The target was bacterial aspartate carbamoyltransferase.

Target sequence: MPFDLERTTHRFSRTDTGGVQTVVADDPRDSTQITLVQQHLSAEVERFRRGDFSDPARIHGTEMPGLATLRAHGGRITITYEAVPDGARATYATDDVGLRDALHHWFDAQVSDHGPHATR

Starting nanobody, numbered sequentially along the chain: QVQLVESGGGLVQAGGSLRLSCGASGTTFGFDTMGWYRQASGKQRELVASITIGGSTYYADSVKGRFTISRDNAKNTVYLQMNSLKPEDTAVYYCKASKLSFLMLYQYWGQGTQVTVSS

This is the structural model for those sequences.
């Protein structure tokens, strides 16, 4: 069940080993929205862990930066899910410099393409 | 290349009604959330109403009971029925559509349509 994307804030922050994606409900009293955010991100983290990268490339006419490498080798990236008070967080980590750089390119594309609801 | 095109704006007397439409083109997928924002002169853009692909809706307090959002998923189109219009509803209304797929967020904006409510 999808949450309302217009009432959430998405942050994509690079780290030295990968990146952190945080999604929070804009109204901290909206417990239904918070639960839906947590359920959705938990499910997507499990898709990532299984190596299920279907569909990301089909949303853009040109594949987003770094996505081909992530699709080919994403199983070597550790992703950790954590519930936070108003939403959820996914932490991506790898000791492979090439994969870290691919994650960074992917994160940078998310911020540059998506406007005010996506920040670093 | 995704494009959103709004229509249905115009001039109306207070108490009147307008229906805004926004069609999305350039895509084969449906959006997770579609919505309407408005920006009055000199003010920040604000969310008016939103609707998820599953039909769940949200309304700003200032429009509850007067505005109704709906969508036609087959046409990739969102509508805003605006009843009992007030001069305070005067603004440029913007359509927005967004999708979250495999942790990637995609957002698209329309160019806006002017709504003017005269007293």
């Amino acid at each position: 069940m999808p949450f309302d994307l217009e009432r959430t804030t998405h942050r994509f922050s690079r780290t030295d080993t990968g990146g952190v994606q945080t999604v929070v409900a804009d109204d901290p009293r909206d417990s239904t929205q918070i639960t839906l955010v947590q359920q959705h991100l938990s499910a997507e983290v499990e898709r990532f862990r299984r190596g299920d990268f279907s569909d990301p490339a089909r949303i853009h006419g040109t594949e987003m930066p770094g996505l081909a490498t992530l699709r080919a080798h994403g199983g070597r990236i550790t992703i950790t899910y954590e519930a936070v008070p108003d939403g959820a967080r996914a932490t991506y980590a790898t000791d492979d410099v090439g994969l870290r750089d691919a994650l960074h390119h992917w994160f940078d594309a998310q911020v540059s393409d998506h406007g005010p609801h996506a920040t670093r | 290349q995704v494009q959103l095109v709004e229509s249905g704006g115009g001039l109306v007397q207070a108490g009147g009604s307008l229906r805004l439409s926004c069609g999305a083109s350039g895509t084969t997928f449906g959006f997770d959330t579609m919505g309407w924002y408005r920006q009055a002169s000199g003010k920040q853009r604000e969310l008016v109403a939103s609707i998820t692909i599953g039909g769940s809706t949200y309304y700003a307090d200032s429009v509850k009971g007067r505005f109704t959002i709906s969508r036609d998923n087959a046409k990739n189109t969102v509508y805003l029925q605006m009843n009992s219009l007030k001069p305070e509803d005067t603004a440029v209304y913007y359509c927005k559509a967004s999708k979250l797929s495999f942790l990637m967020l995609y957002q698209y904006w329309g160019q806006g349509t002017q709504v003017t409510v005269s007293s």

All structures and binding effects described here were computed, not measured.

## Variant 1

We began with T52V+M104L. In the binder's CDR2, T52 rested against target D4, while M104 in CDR3 touched target M64, W106 and Q110. Predicted affinity increased over the starting design, and this variant became the template, the best design so far. V52 kept the D4 contact, and L104 lay against target L67 and W106. Leucine may have suited that hydrophobic patch, although either mutation could have supplied the gain.

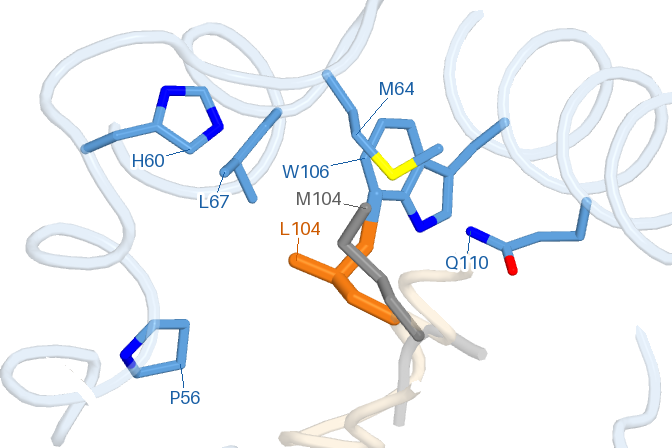
M104L near target M64, L67, W106 and Q110, with the old side chain gray, the new one orange and target residues blue. Each close-up shows one of several predicted models, with close polar atoms joined by dashes; the text goes by what most predictions agree on, which may be fewer bonds.

## Variant 2

Next came T33S+L104M+Y106F. Binder T33, in CDR1, hydrogen-bonded to the target's L5 backbone and touched E6; L104 met target L67 and W106, and Y106 met I59 and M64. The result was predicted to bind about as tightly as the template, which stayed. S33 added a hydrogen bond to E6, while M104 kept only W106 and F106 only I59. Gains and losses may have cancelled.

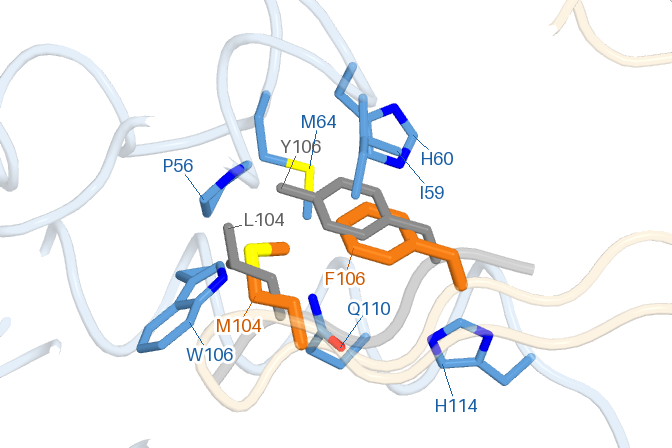
L104M and Y106F near target I59, M64 and W106.

## Variant 3

Q107L+Y108W changed the end of CDR3, where the old residues only grazed target D113 and I59, respectively. Once these mutations were made, the modelled interaction was weakened, so we kept the template. L107 reached target H114, but W108 found no stable partner. Extra hydrophobic bulk apparently offered little at this edge, though the contacts did not explain the decline.

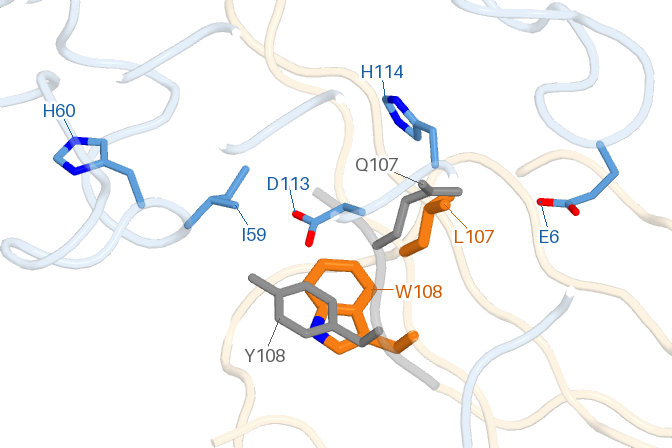
Q107L and Y108W near target I59, D113 and H114.

## Variant 4

In K99L+L104M, the binder gave up a CDR3 lysine that brushed target L5 and the leucine beside target L67 and W106. For predicted binding this was likely a wash, and the template stood. L99 settled against target I59, while M104 again held only W106. One hydrophobic contact may simply have replaced another.

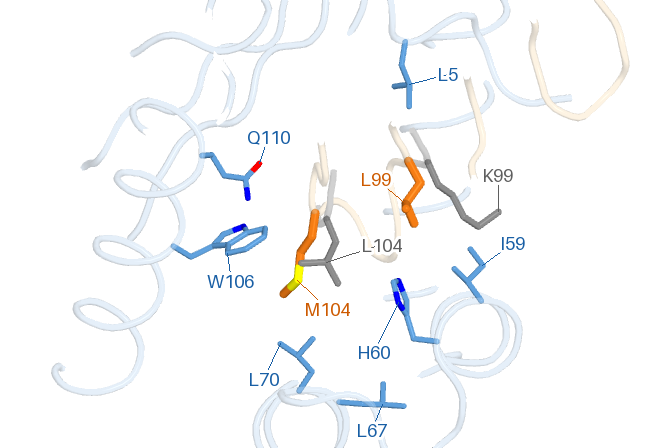
K99L and L104M near target L5, I59, L67 and W106.

## Variant 5

F102H+L104M+Y106F altered three CDR3 residues. Binder F102 lay against target R47, D52 and F53, its backbone bonded to E44; L104 touched target L67 and W106, and Y106 touched I59 and M64. Computed affinity rose, giving us a new template.

H102 kept those contacts, reached P56 and hydrogen-bonded to the target's D52 backbone. M104 now spread across target F53, P56, L67, L70 and W106, and F106 across P56, I59, H60 and M64. Because the latter two mutations had brought no gain alongside T33S, histidine was a plausible contributor: a polar ring that may have helped seat the whole loop.

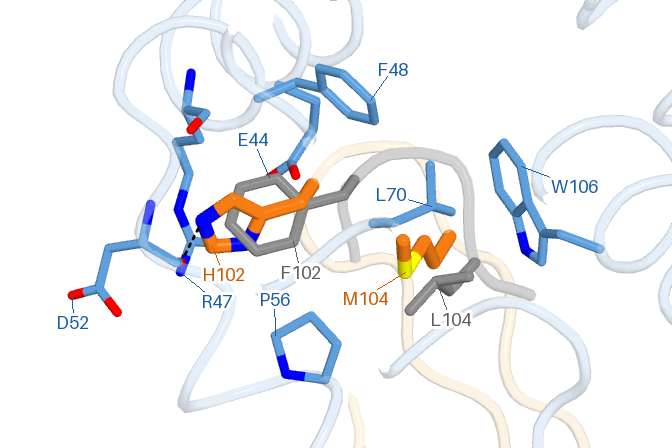
F102H and L104M near target E44, R47, D52, P56, L70 and W106.

## Variant 6

We then evaluated F29L+S98G+F106H. Binder F29 touched target I59, S98 touched L5 and hydrogen-bonded to E6, and F106 covered the patch around I59 and M64. This was predicted to be a far looser binder than the template and was dropped. No reliable bound arrangement emerged. Losing a hydroxyl and two phenyl rings could have loosened both sites, but we could not apportion the blame.

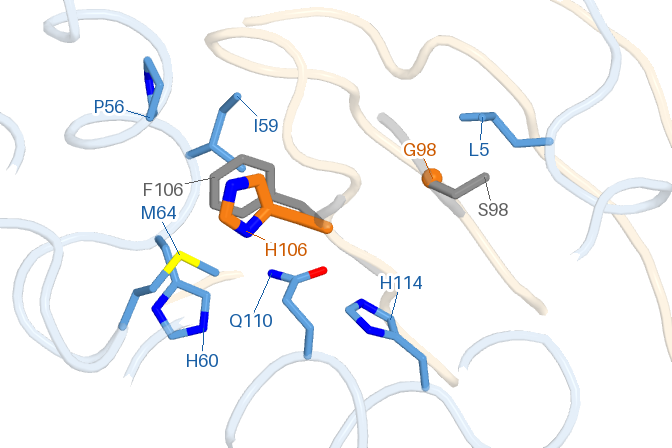
F106H and S98G, laid onto the template's pose, near target L5, I59, H60 and M64.

## Variant 7

T33N+G54Y+K99W touched all three CDRs. Binder T33 bonded to the target's L5 backbone, G54 had no lasting contact, and K99 now leaned on target I59. With these mutations the predicted interaction suffered, leaving the template in place. N33 kept the backbone bond and added one to target D4, and Y54 reached P2, but W99 merely skimmed L5. Losing its I59 contact may have outweighed the additions.

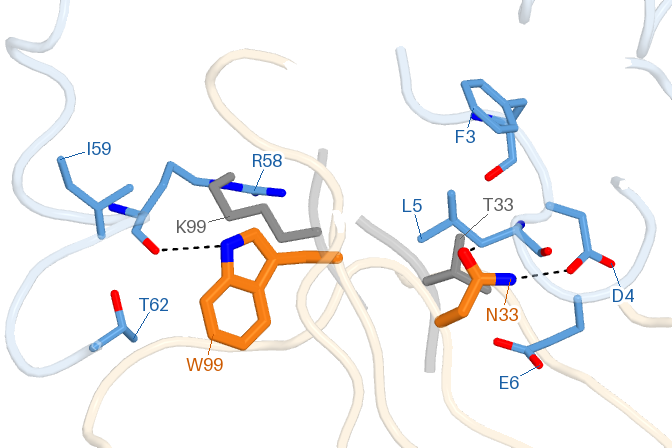
T33N and K99W near target D4, L5, E6 and I59.

## Variant 8

In S50N+I53L+F106I, binder S50 had hydrogen-bonded to target D4 and touched E6, I53 had grazed P2, and F106 had covered P56, I59, H60 and M64. The predictions made this a large setback, and it was not carried forward. N50 preserved its contacts and L53 met P2, but I106 left its patch and only brushed target H114. A short, branched side chain probably could not replace a flat ring there.

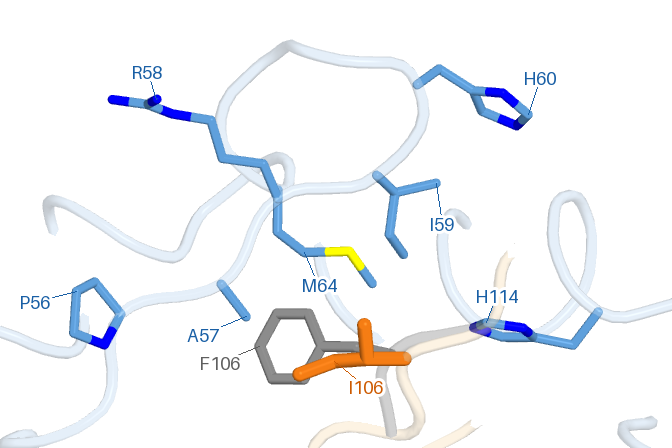
F106I near target P56, I59, H60, M64 and H114.

## Variant 9

T33K+S50R+L100V replaced the binder's two small hydroxyl residues beside target D4, L5 and E6, plus a leucine against F3 and L5. Predicted affinity fell sharply relative to the template, which we retained. The complex could not be modelled with confidence. Positive charges might seem natural partners for D4 and E6, but these long side chains may not have fitted, and the shorter valine may have cost packing.

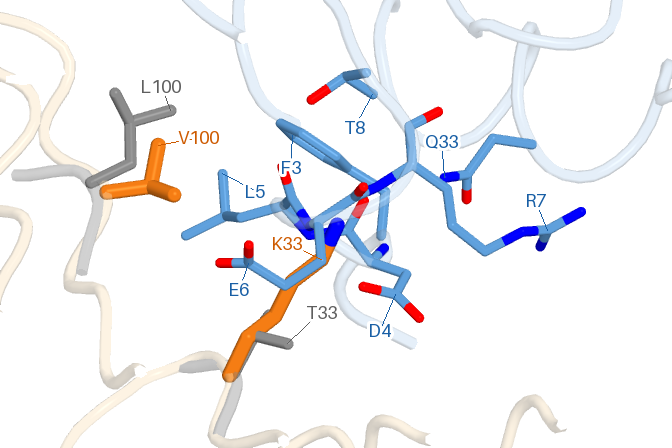
L100V and T33K, laid onto the template's pose, near target F3, D4, L5 and E6.

## Variant 10

The next pair was G54V+M104N. Binder G54 had no steady partner, whereas M104 contacted target F53, P56, L67, L70 and W106. The variant was expected to bind more loosely than the template and was set aside. V54 hardly reached target P2. N104 hydrogen-bonded to target W106 but lost the rest of the pocket, suggesting that a polar bond was poor compensation for hydrophobic filling.

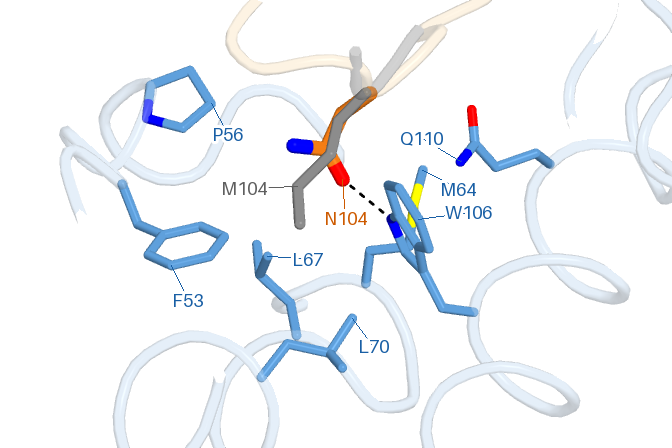
M104N near target F53, P56, L67, L70 and W106.

## Variant 11

T33S+K99L combined two earlier mutations. Binder T33 bonded to the target's L5 backbone and touched E6, while K99 lay on I59. Once both were made, the computed interaction was strengthened, and this became the template. S33 kept the backbone bond and added a hydrogen bond to E6; L99 gave I59 an uncharged, hydrophobic neighbor. Each had appeared in a neutral variant before, so the benefit may have depended on their pairing or on the changed CDR3.

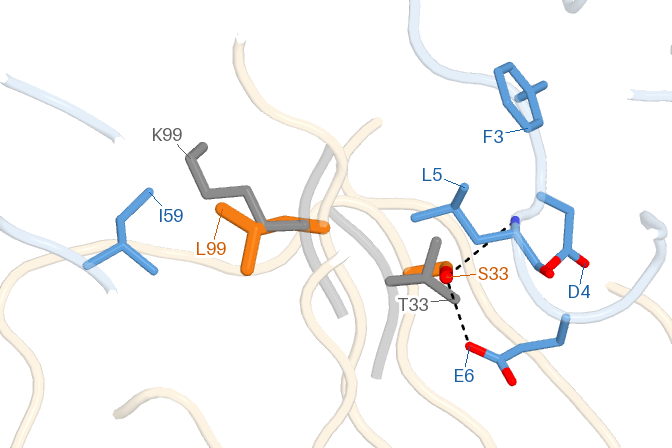
T33S and K99L near target L5, E6 and I59.

## Variant 12

For V52I+H102F+L103F, binder V52 started against target P2, F3 and D4, and H102 was bonded to the D52 backbone. Binder L103 touched target E44, V45 and F48, with backbone bonds to Q21 and E44. The combination was a predicted setback, so the template remained. I52 lost F3, F102 lost the D52 bond, and F103 moved toward target L70, Y92, L103, W106 and F107, surrendering its backbone bonds. The larger residue apparently shifted the loop's tip.

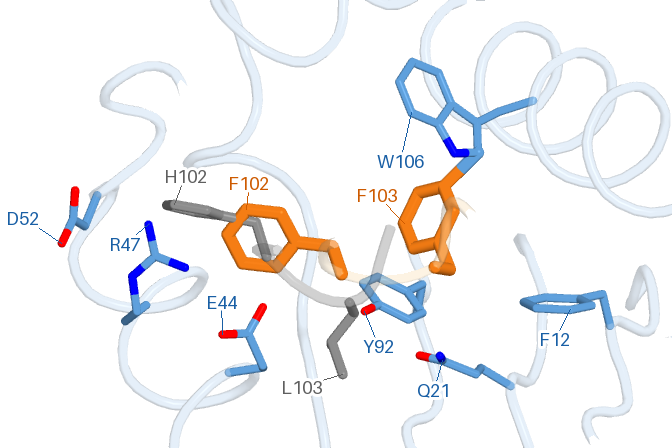
L103F and H102F near target Q21, E44, D52, Y92 and W106.

## Variant 13

We turned to H102F+F106Y+Q107E. Binder H102 bonded to the target's D52 backbone, F106 covered P56, I59, H60 and M64, and Q107 touched H114. Modelled affinity dropped steeply against the template, which was kept. E107 gained a hydrogen bond to H114, but F102 could not make histidine's bond to D52, and Y106 lost P56. Binder M104 also slipped off target F53, hinting at a less well seated loop.

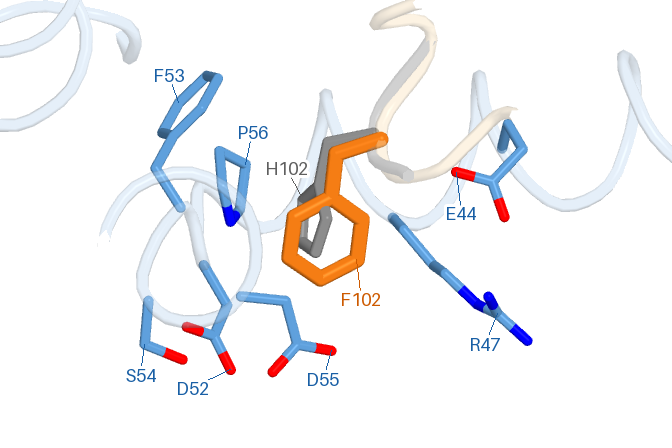
H102F near target E44, R47, D52, F53 and P56.

## Variant 14

S33I+M104W+L105F enlarged three binder residues. S33 hydrogen-bonded to target L5 and E6, and M104 filled the pocket by target W106. L105 touched target L5, H10 and H114, its backbone bonded to Q110 and H114. We obtained a much looser predicted binder than the template and discarded it. With no trustworthy bound structure, crowding and the lost hydroxyl were only plausible explanations.

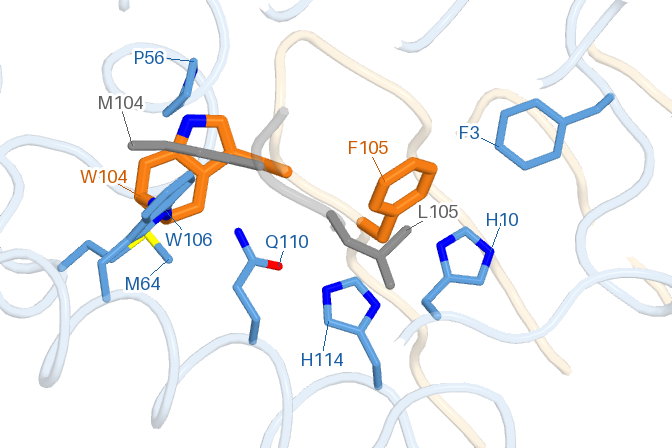
L105F and M104W near target H10, M64, W106, Q110 and H114.

## Variant 15

In S101I+H102Q+L105W, binder S101 had only skirted the target around P56, H102 had lain against R47, F53 and P56, and L105 had backbone bonds to Q110 and H114. These mutations badly undermined the predicted interaction, and the template stayed. I101 reached target R58 and I59. Q102 kept the D52 bond but lost R47 and P56, while W105 reached H117 but lost its bond to H114. The D52 bond was evidently no guarantee; histidine's ring may have mattered too.

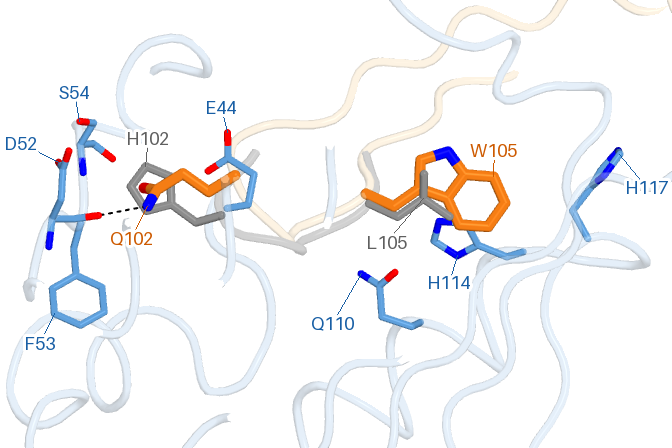
H102Q and L105W near target E44, D52, F53, Q110, H114 and H117.

## Variant 16

H102F+F106Y restored two starting residues, replacing the binder histidine bonded to target D52 and the phenylalanine over P56, I59, H60 and M64. This was likely a major setback for predicted binding, and we held to the template. F102 lost the D52 bond, both residues lost P56, and Y106 also lost M64. Variant 13 had therefore not needed Q107E to decline, although the two reversions remained unseparated.

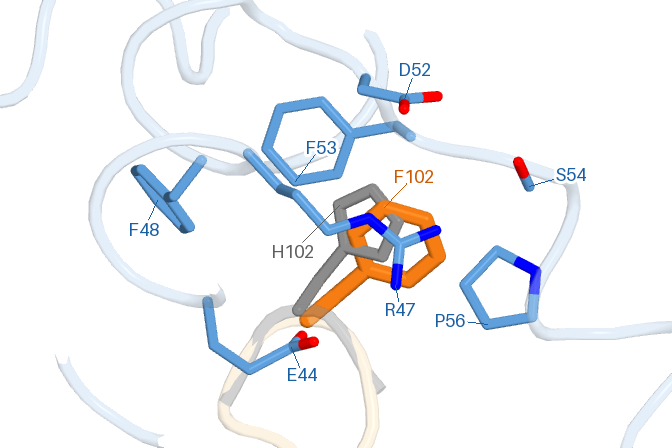
H102F near target E44, R47, D52, F53 and P56.

## Variant 17

L105Y+F106S changed neighboring binder residues: L105 against target L5, H10 and H114, and F106 on the patch around I59. Predicted affinity decreased greatly, and the template was unchanged. Y105 shifted toward target F12, H117 and A118, losing L5 and H114, while S106 made no lasting contact. Serine was probably too small and polar to cover the vacated surface.

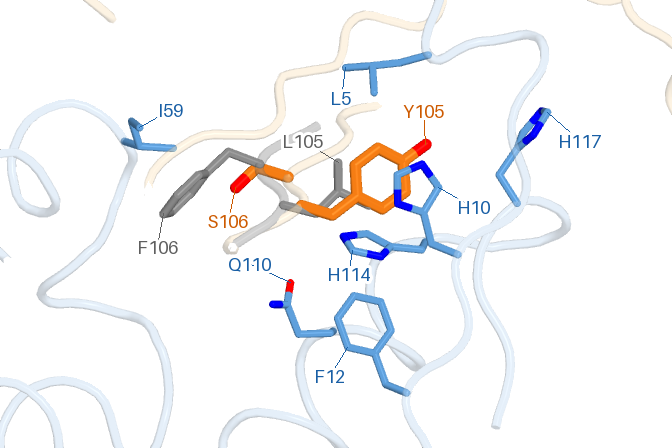
L105Y and F106S near target L5, H10, F12, I59, H114 and H117.

## What the target favored

The best design was variant 11, carrying T33S+T52V+K99L+F102H+Y106F; position 104 had returned to methionine. It was predicted to bind far better than the start, with a confidently modelled interface.

Its sequence: QVQLVESGGGLVQAGGSLRLSCGASGTTFGFDSMGWYRQASGKQRELVASIVIGGSTYYADSVKGRFTISRDNAKNTVYLQMNSLKPEDTAVYYCKASLLSHLMLFQYWGQGTQVTVSS

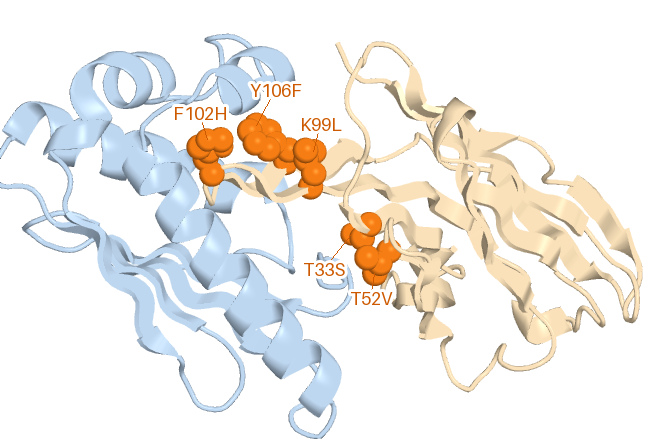
The whole final complex, with the target pale blue, the binder pale orange and side chains that differ from the start as orange spheres.

Near the target's N-terminus, the predictions favored small hydroxyl residues at binder positions 33, 50 and 98, hydrogen-bonding to target D4, L5 and E6. Binder Y37 and K96, never varied, also held E6, through a hydrogen bond and a salt bridge. Binder V52 and L100 supplied hydrophobic packing on target F3.

CDR3 carried most of the rest. The predictions favored a polar ring, histidine, at binder 102 beside target R47 and D52, and leucines at 103 and 105, whose backbones bonded to target Q21, E44, Q110 and H114. Binder 104 suited a flexible hydrophobic side chain in the pocket by target W106. Phenylalanine at binder 106 covered target P56, I59, H60 and M64, with binder F29 and L99 also on I59.

The predictions argued against long, charged residues at binder 33 and 50, aromatic bulk at 103 through 105, a short polar residue at 104, and small or polar replacements at 106. Since mutations always came in groups, these preferences were inferred from combinations rather than established one residue at a time.